Changes to a nanobody designed against a Stenotrophomonas response regulator

The target was a two-component system response regulator from Stenotrophomonas, possibly a single domain of it.

Target sequence: MSTPIRVLLVEDQEDLRELLADVIQGAGAEVRTAETANAAMALLREGYRCDVLFSDIHMPGTLSGADLASYVQRTLPEATVILASGHPRFQLAPLPAGTLFLQKPFRLNQFMELIQPRA

Starting nanobody, numbered sequentially: QVQLQESGGGLVQAGGSLRLSCAASGYGFSTYGMGWYRQAPGKEREFVAAIYIGGSTNYADSVKGRFTISRDNAKNTVYLQMNSLKPEDTAVYYCAATRVFGPEGEYWGQGTQVTVSS

Predicted complex (target, then binder):
Amino acid sequence: MSTPIRVLLVEDQEDLRELLADVIQGAGAEVRTAETANAAMALLREGYRCDVLFSDIHMPGTLSGADLASYVQRTLPEATVILASGHPRFQLAPLPAGTLFLQKPFRLNQFMELIQPRA
Amino acid sequence: QVQLQESGGGLVQAGGSLRLSCAASGYGFSTYGMGWYRQAPGKEREFVAAIYIGGSTNYADSVKGRFTISRDNAKNTVYLQMNSLKPEDTAVYYCAATRVFGPEGEYWGQGTQVTVSS
């Protein structure tokens, strides 16, 4: 199959969001970005489908990345869900089951290893 | 759907405290992420604080350490405790709600005025 994977990238910091989007596209994947979980939720409700969700946990807005992850896991059960935070995992409330966690700051190869499908 | 009503605003001296309340009517209060925004004259509405469905919280940098958001699901109410108030906190404060599952949309209150004098 030659269809590129589709990544929904949710990050409120513009510089990091643009950097990660460029890295994803450079690896041959499609990327759609959102600045908040609320905006990402709107895209999903309008019909956007992703193979990978990558989201910060805490961003401005009334929804967290964990709320978004729960929605994606119910509605897109084959999608890989990755949540990121500047806090270590033990300082966070329990994450939705089956989510992957990436502590900030992270190396780009850690990021790409999580979003790339295995051959 | 949910309807939101803020209360508790008023005039307070710098360094003082206020507690805002947001009463929600309708079904399913516990299924909403709740938050507070504010808008000062001539500025865009800005995020202040959120309390998510699971109870975790998030704050704008400008209010961290001074403001605390909480919710009481039995009373269908969200609170914003505002301590160490500054003149730059002067704004209309709005309560907002969004749910993950169910009907789409954000719900907003009509706002409550907070004025902090020096």

All structures and binding effects are model predictions, and experiments might show otherwise.

The first mutant combined G33→N in CDR1 with Y52→F in CDR2. G33 had grazed target T62, while Y52 had packed against target H58, T62, L63 and S64 and hydrogen-bonded to the M59 backbone. Predicted affinity was higher, and this mutant became the incumbent. N33 hydrogen-bonded to the target's T62 backbone and D67, F52 kept the T62–S64 packing, and binder A50 gained contact with T62. The amide's new bonds plausibly outweighed the lost hydroxyl, although neither change was tested alone.

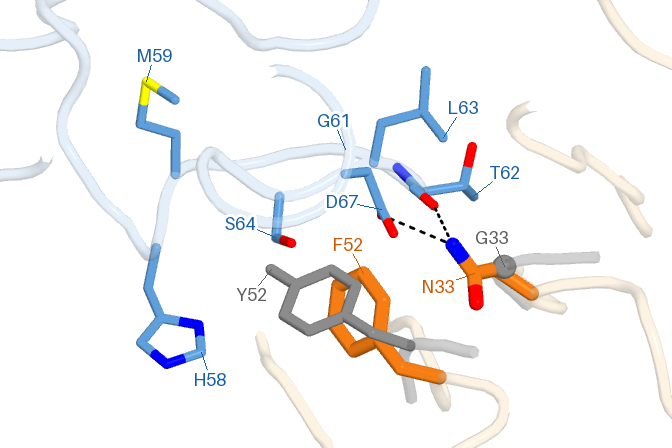
G33→N and Y52→F near target M59, T62 and D67, with old side chains gray, new ones orange and target residues blue. Each close-up shows one of several predicted models, with close polar atoms joined by dashes; a bond that most other predictions lack is treated as absent in the text.

The next mutant carried N58→I in CDR2 and G102→K in CDR3. Binder N58 had hydrogen-bonded to the target's M59 backbone, and the G102 backbone to target R45. Predicted affinity went down sharply, and the incumbent was retained. No reliable pose emerged. Isoleucine cannot form a side-chain hydrogen bond, and lysine would bring positive charge near R45, so either could have been responsible.

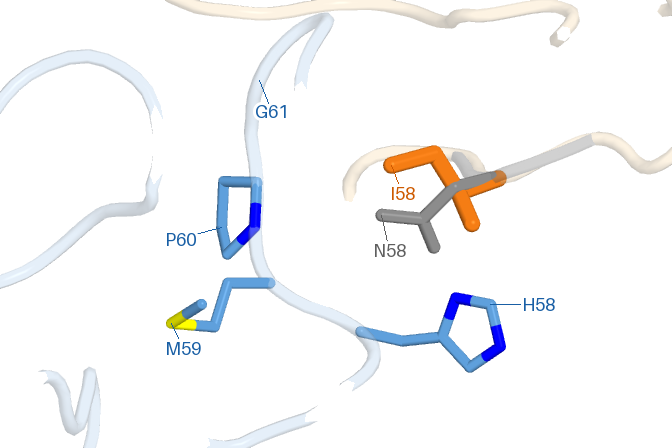
N58→I overlaid on the earlier pose, near target H58–G61.

F52→T was paired with E104→W in CDR3. F52 had rested against target T62–S64, and E104 had lightly touched target R45. Modelled affinity fell steeply, and both changes were discarded. The complex could not be placed with confidence. Threonine probably covered too little of the target loop, while tryptophan removed a negative charge near R45.

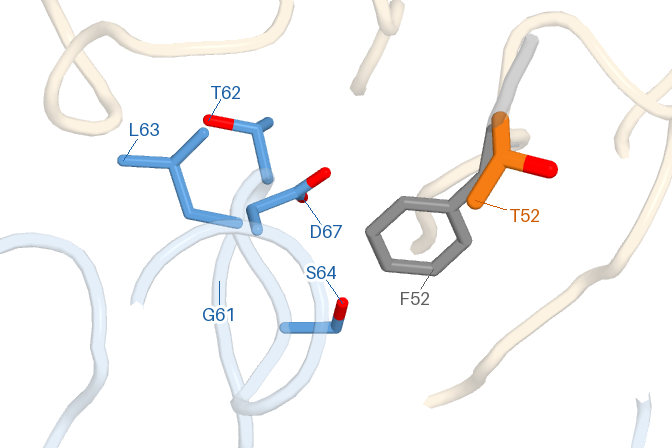
F52→T overlaid on the earlier pose, near target G61–S64 and D67.

F52→Y and G102→S altered the ring lying on target T62–S64 and the residue whose backbone bonded to target R45. This mutant roughly tied with the incumbent on predicted affinity and was not adopted. Y52 kept the packing and hydrogen-bonded to the target's G61 backbone, while S102 preserved the R45 bond. Binder T98 lost its hydrogen bond to target T62, and E106 gained one. Both changes appeared tolerable, which suggested that N33 accounted for most of the earlier gain.

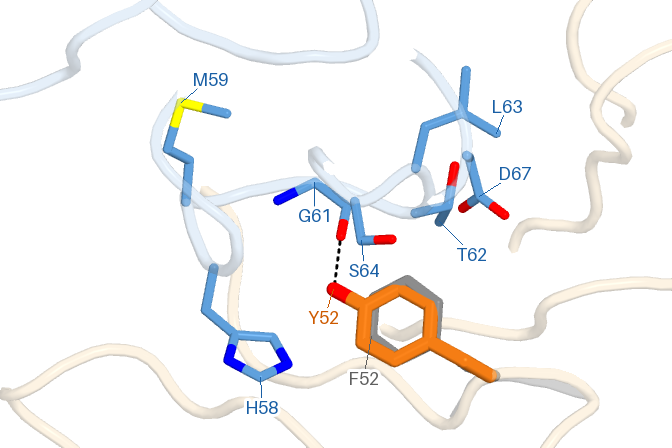
F52→Y beside target G61, T62, L63 and S64.

N33→V and E106→L, the latter in CDR3, replaced residues that had hydrogen-bonded to the target, N33 to T62 and D67 and E106 to N38. Computed affinity was much lower, so the incumbent stood. V33 merely packed against T62, and L106 scarcely reached it. Binder N58 gained a bond to the target's G61 backbone, but this apparently did not offset the loss of polar partners at both sites.

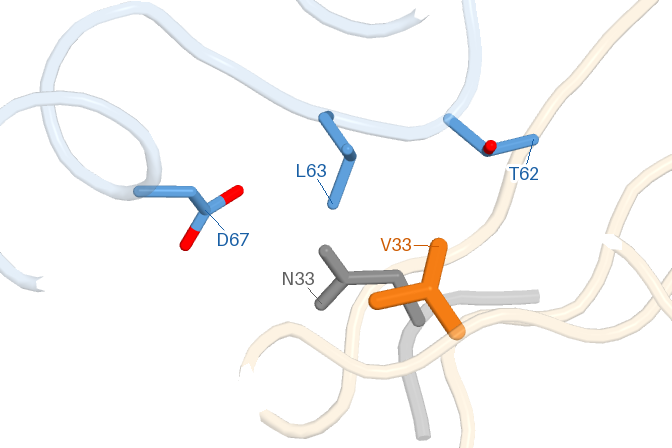
N33→V beside target T62, L63 and D67.

V100→F and F101→L changed neighbors in CDR3 that lay along a target helix. V100 had packed against D67 and Y71, with a backbone bond to R45, and F101 against Y71 and R74. Predicted affinity dropped far, and neither change was kept. There was no dependable pose to inspect. A ring may have been too bulky at position 100, or leucine a poor substitute for one at 101.

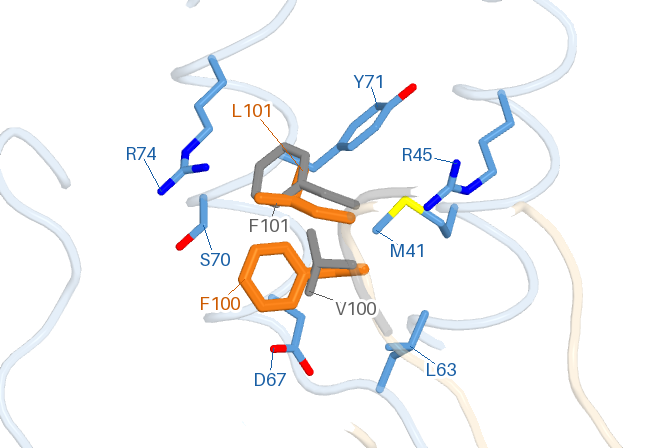
V100→F and F101→L near target R45, D67, Y71 and R74.

Also in CDR3, T98→R was combined with E106→D. T98 had hydrogen-bonded to target T62 and touched L63, while E106 had bonded to target N38. Modelled affinity rose, making this the new incumbent. R98 packed against both T62 and L63, and D106 hydrogen-bonded to T62. Binder F52 and N58 gained contact with target H58, while A50 and F52 lost packing on T62. The long arginine and shorter acid may together have gripped the target loop better, but their contributions were not separated.

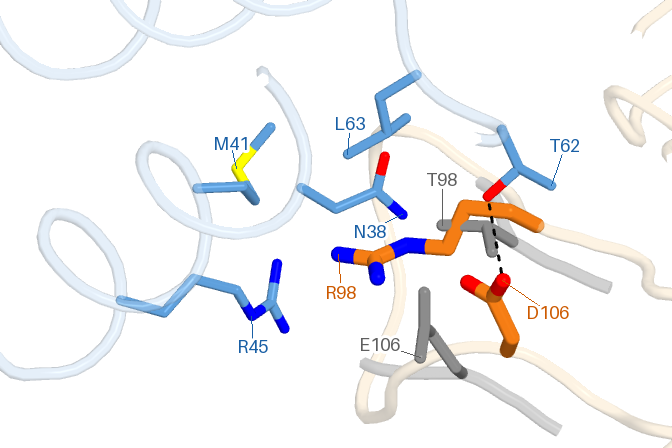
T98→R and E106→D near target N38, T62 and L63.

N33→S and G102→A affected the binder's hydrogen bonds to target T62 and D67 and its backbone bond to target R45, respectively. The mutant lost heavily to the incumbent on predicted affinity and was set aside. Its pose was uncertain. Because position 102 had already accepted serine, the likelier cause was S33, which may have been too short to bridge both of asparagine's partners.

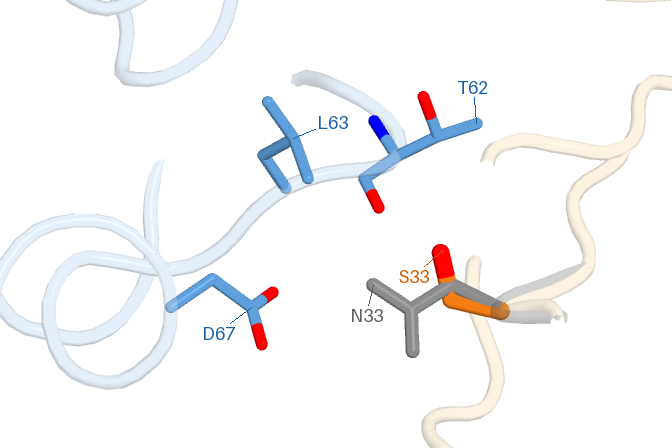
N33→S overlaid on the earlier pose, near target T62, L63 and D67.

A96→L and D106→E enlarged two CDR3 residues beside target T62, which A96 had brushed and D106 had hydrogen-bonded. Computed affinity was far lower, leaving the incumbent in place. L96 packed against T62, but E106 lost that partner and only skimmed target N38, and binder framework residue Y37 also lost its T62 contact. Glutamate had served in earlier incumbents, so crowding by leucine may have added to the cost of the missing bond.

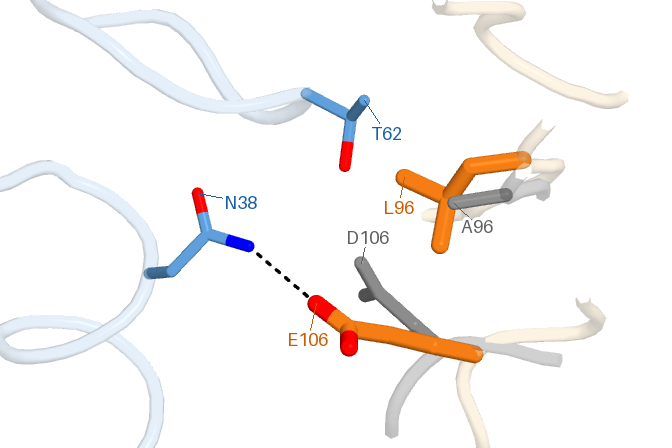
A96→L and D106→E near target N38 and T62.

R98→Y was tested with its CDR3 neighbor R99→N. R98 had lain against target T62 and L63, whereas R99 had made only marginal contact with L63. Predicted affinity went down substantially, and the pair was dropped. Y98 retained only L63, and N99 grazed target R45. Losing T62, which both threonine and arginine had reached from position 98, may have mattered, although these modest shifts did not fully explain the decline.

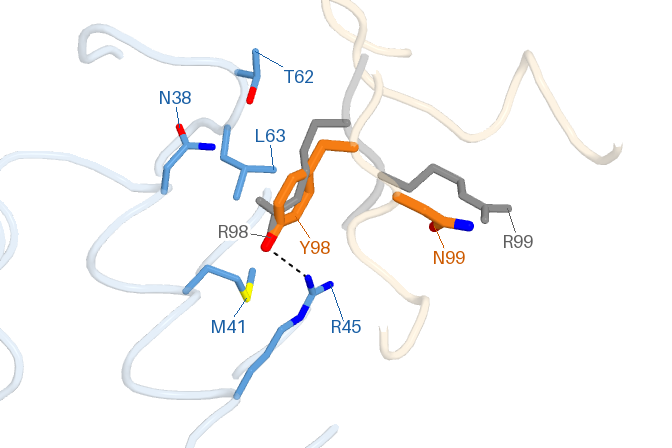
R98→Y and R99→N near target R45, T62 and L63.

F52→Y and F101→L were next tried together. F52 had contacted target H58, L63 and S64, and F101 target Y71 and R74. Modelled affinity fell, and the incumbent remained. Y52 added T62 packing and a bond to the target's G61 backbone, and binder V100 gained contact with L63, but L101 only brushed R45 and R74. Since Y52 had appeared tolerable before, the loss probably came from removing the aromatic ring against target Y71.

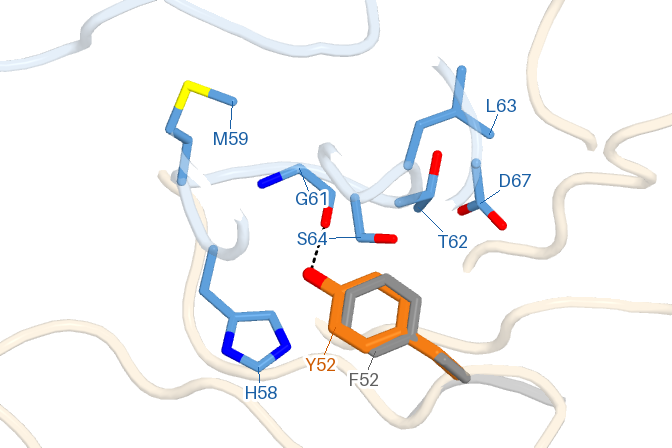
F52→Y beside target H58 and G61–S64.

F52→L and N58→D both lay in CDR2. F52 had covered target H58, L63 and S64, while binder N58 had touched target H58 and bonded to the M59 backbone. The mutant trailed the incumbent widely on predicted affinity and was not retained. No trustworthy pose was obtained. Leucine lacks the broad face of a ring, and aspartate cannot donate a hydrogen bond to a backbone carbonyl, so either might have loosened the hold on this loop.

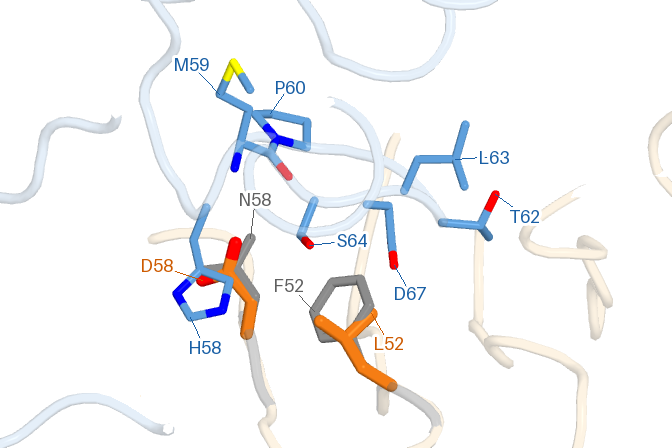
F52→L and N58→D overlaid on the earlier pose, near target H58, M59, L63 and S64.

G54→D and T57→N altered a more peripheral part of CDR2. G54 had made no consistent target contact, and T57 had just reached target H58. Computed affinity was higher, and both changes passed into the incumbent. D54 packed against target A93, while N57 remained marginal. Binder S56 gained a hydrogen bond to H58, and F52 regained its packing on T62. The benefit may therefore have come partly from CDR2 settling more closely, an effect not assignable to either change.

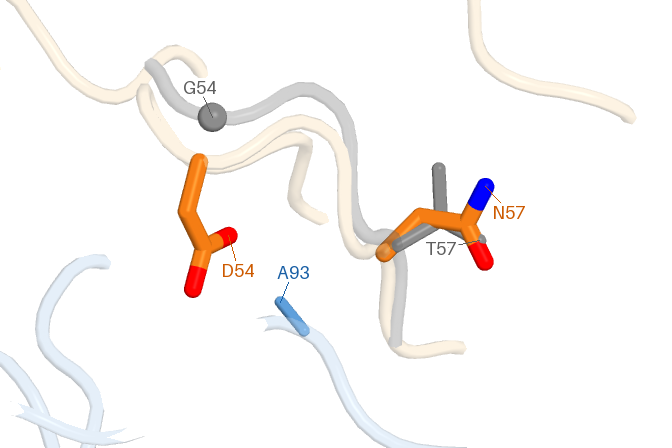
G54→D and T57→N, shown with target A93.

In CDR2 again, A50→G was joined to F52→W. A50 had lightly touched target G61, and F52 had packed against target H58 and T62–S64. Predicted affinity declined greatly, so the incumbent was unchanged. G50 made no stable contact, while W52 kept all four partners and added a bond to the T62 backbone. The contacts did not explain the result; strain from the larger ring or extra flexibility from glycine were possibilities.

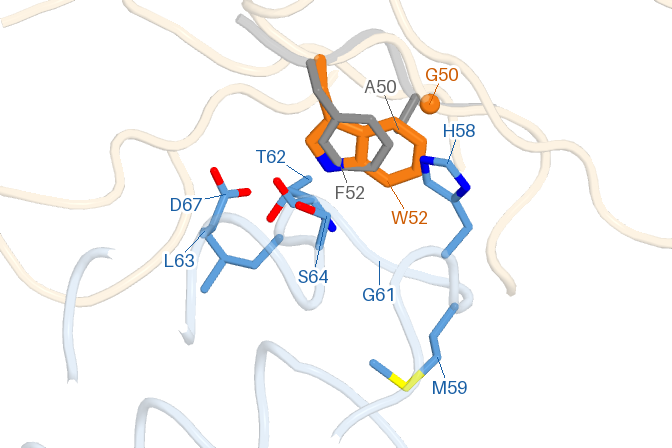
A50→G and F52→W near target H58 and G61–S64.

F52→L was then combined with N58→A. These binder residues had shared contact with target H58, with F52 also covering T62–S64 and N58 bonding to the M59 backbone. Modelled affinity fell markedly, and the mutant was discarded. Its placement on the target was unreliable. Alanine introduced no charge, so the lost ring, the lost amide or both seemed sufficient to cause a large decline.

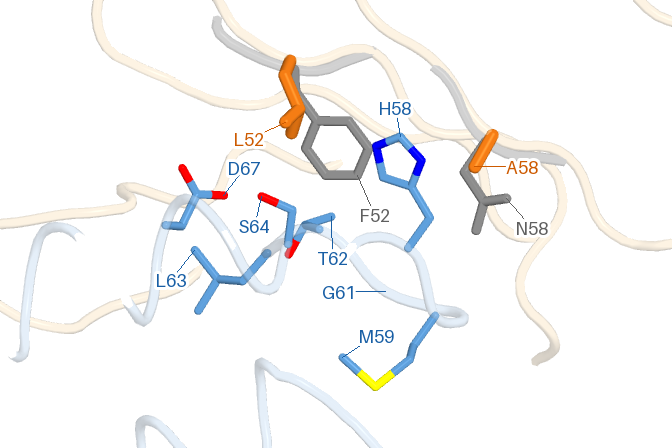
F52→L and N58→A overlaid on the earlier pose, near target H58, M59 and T62–S64.

N33→D and D54→N exchanged an amide and an acid. N33 had bonded to target T62 and D67, and D54 had rested against target A93. The mutant lost to the incumbent by a wide margin on predicted affinity and was not carried forward. No pose could be assigned with confidence. D33 was the more likely cause, since it would remove a hydrogen-bond donor and place a negative charge beside D67.

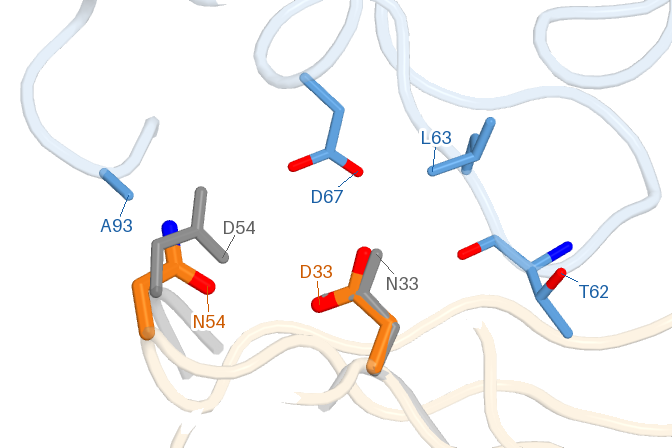
N33→D and D54→N overlaid on the earlier pose, near target T62, D67 and A93.

N33→H was paired with S56→F in CDR2. N33 had bridged the target's T62 backbone and D67, and S56 had hydrogen-bonded to target H58. Computed affinity was much lower, and the incumbent held. H33 kept the D67 bond and packed against T62 and L63, but lost the backbone bond. F56 contacted target H58, H87 and L92. Binder D54 left A93 to bond with H58, while F52 lost packing on T62 and N58 on H58. The two rings probably displaced CDR2, so the added packing did not compensate.

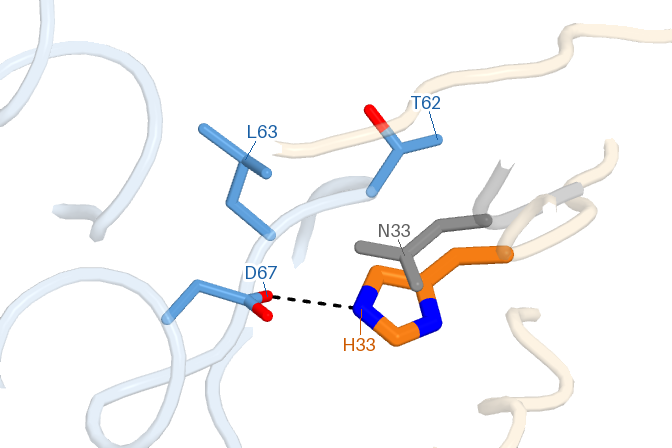
N33→H beside target T62, L63 and D67.

The best design overall carried G33→N, Y52→F, G54→D, T57→N, T98→R and E106→D. It had a confidently modelled interface and far higher predicted affinity than the starting nanobody.

Final sequence: QVQLQESGGGLVQAGGSLRLSCAASGYGFSTYNMGWYRQAPGKEREFVAAIFIDGSNNYADSVKGRFTISRDNAKNTVYLQMNSLKPEDTAVYYCAARRVFGPEGDYWGQGTQVTVSS

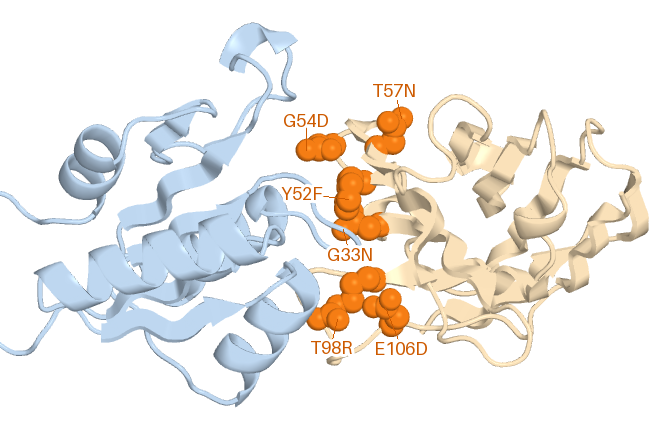
The final complex, with the target pale blue, the binder pale orange and side chains differing from the start as orange spheres.

The predictions favored a binder that enclosed the target's H58–S64 loop, especially T62. The preferred residues were asparagine at binder position 33, bridging the T62 backbone and D67; phenylalanine at 52, lying along the loop, with tyrosine apparently tolerated; and an amide at 58, bonding to the M59 backbone. Binder R98 and a short acid at 106 met T62, supported by framework Y37, while F47 covered target P60 and G61. Against the target's helices, the favored arrangement was a compact V100 on D67 and Y71, an aromatic F101 on Y71 and R74, and a small residue at 102 with E104 near R45. Small polar residues at 54 and 56 suited target A93 and H58.

The predictions disfavored mutants that replaced N33 or N58, removed the ring at 52 or 101, or added bulk at 52, 56, 96, 100 or 104. Extra contacts did not reliably raise predicted affinity. Because every mutant carried two changes, these preferences for individual positions remained inferences.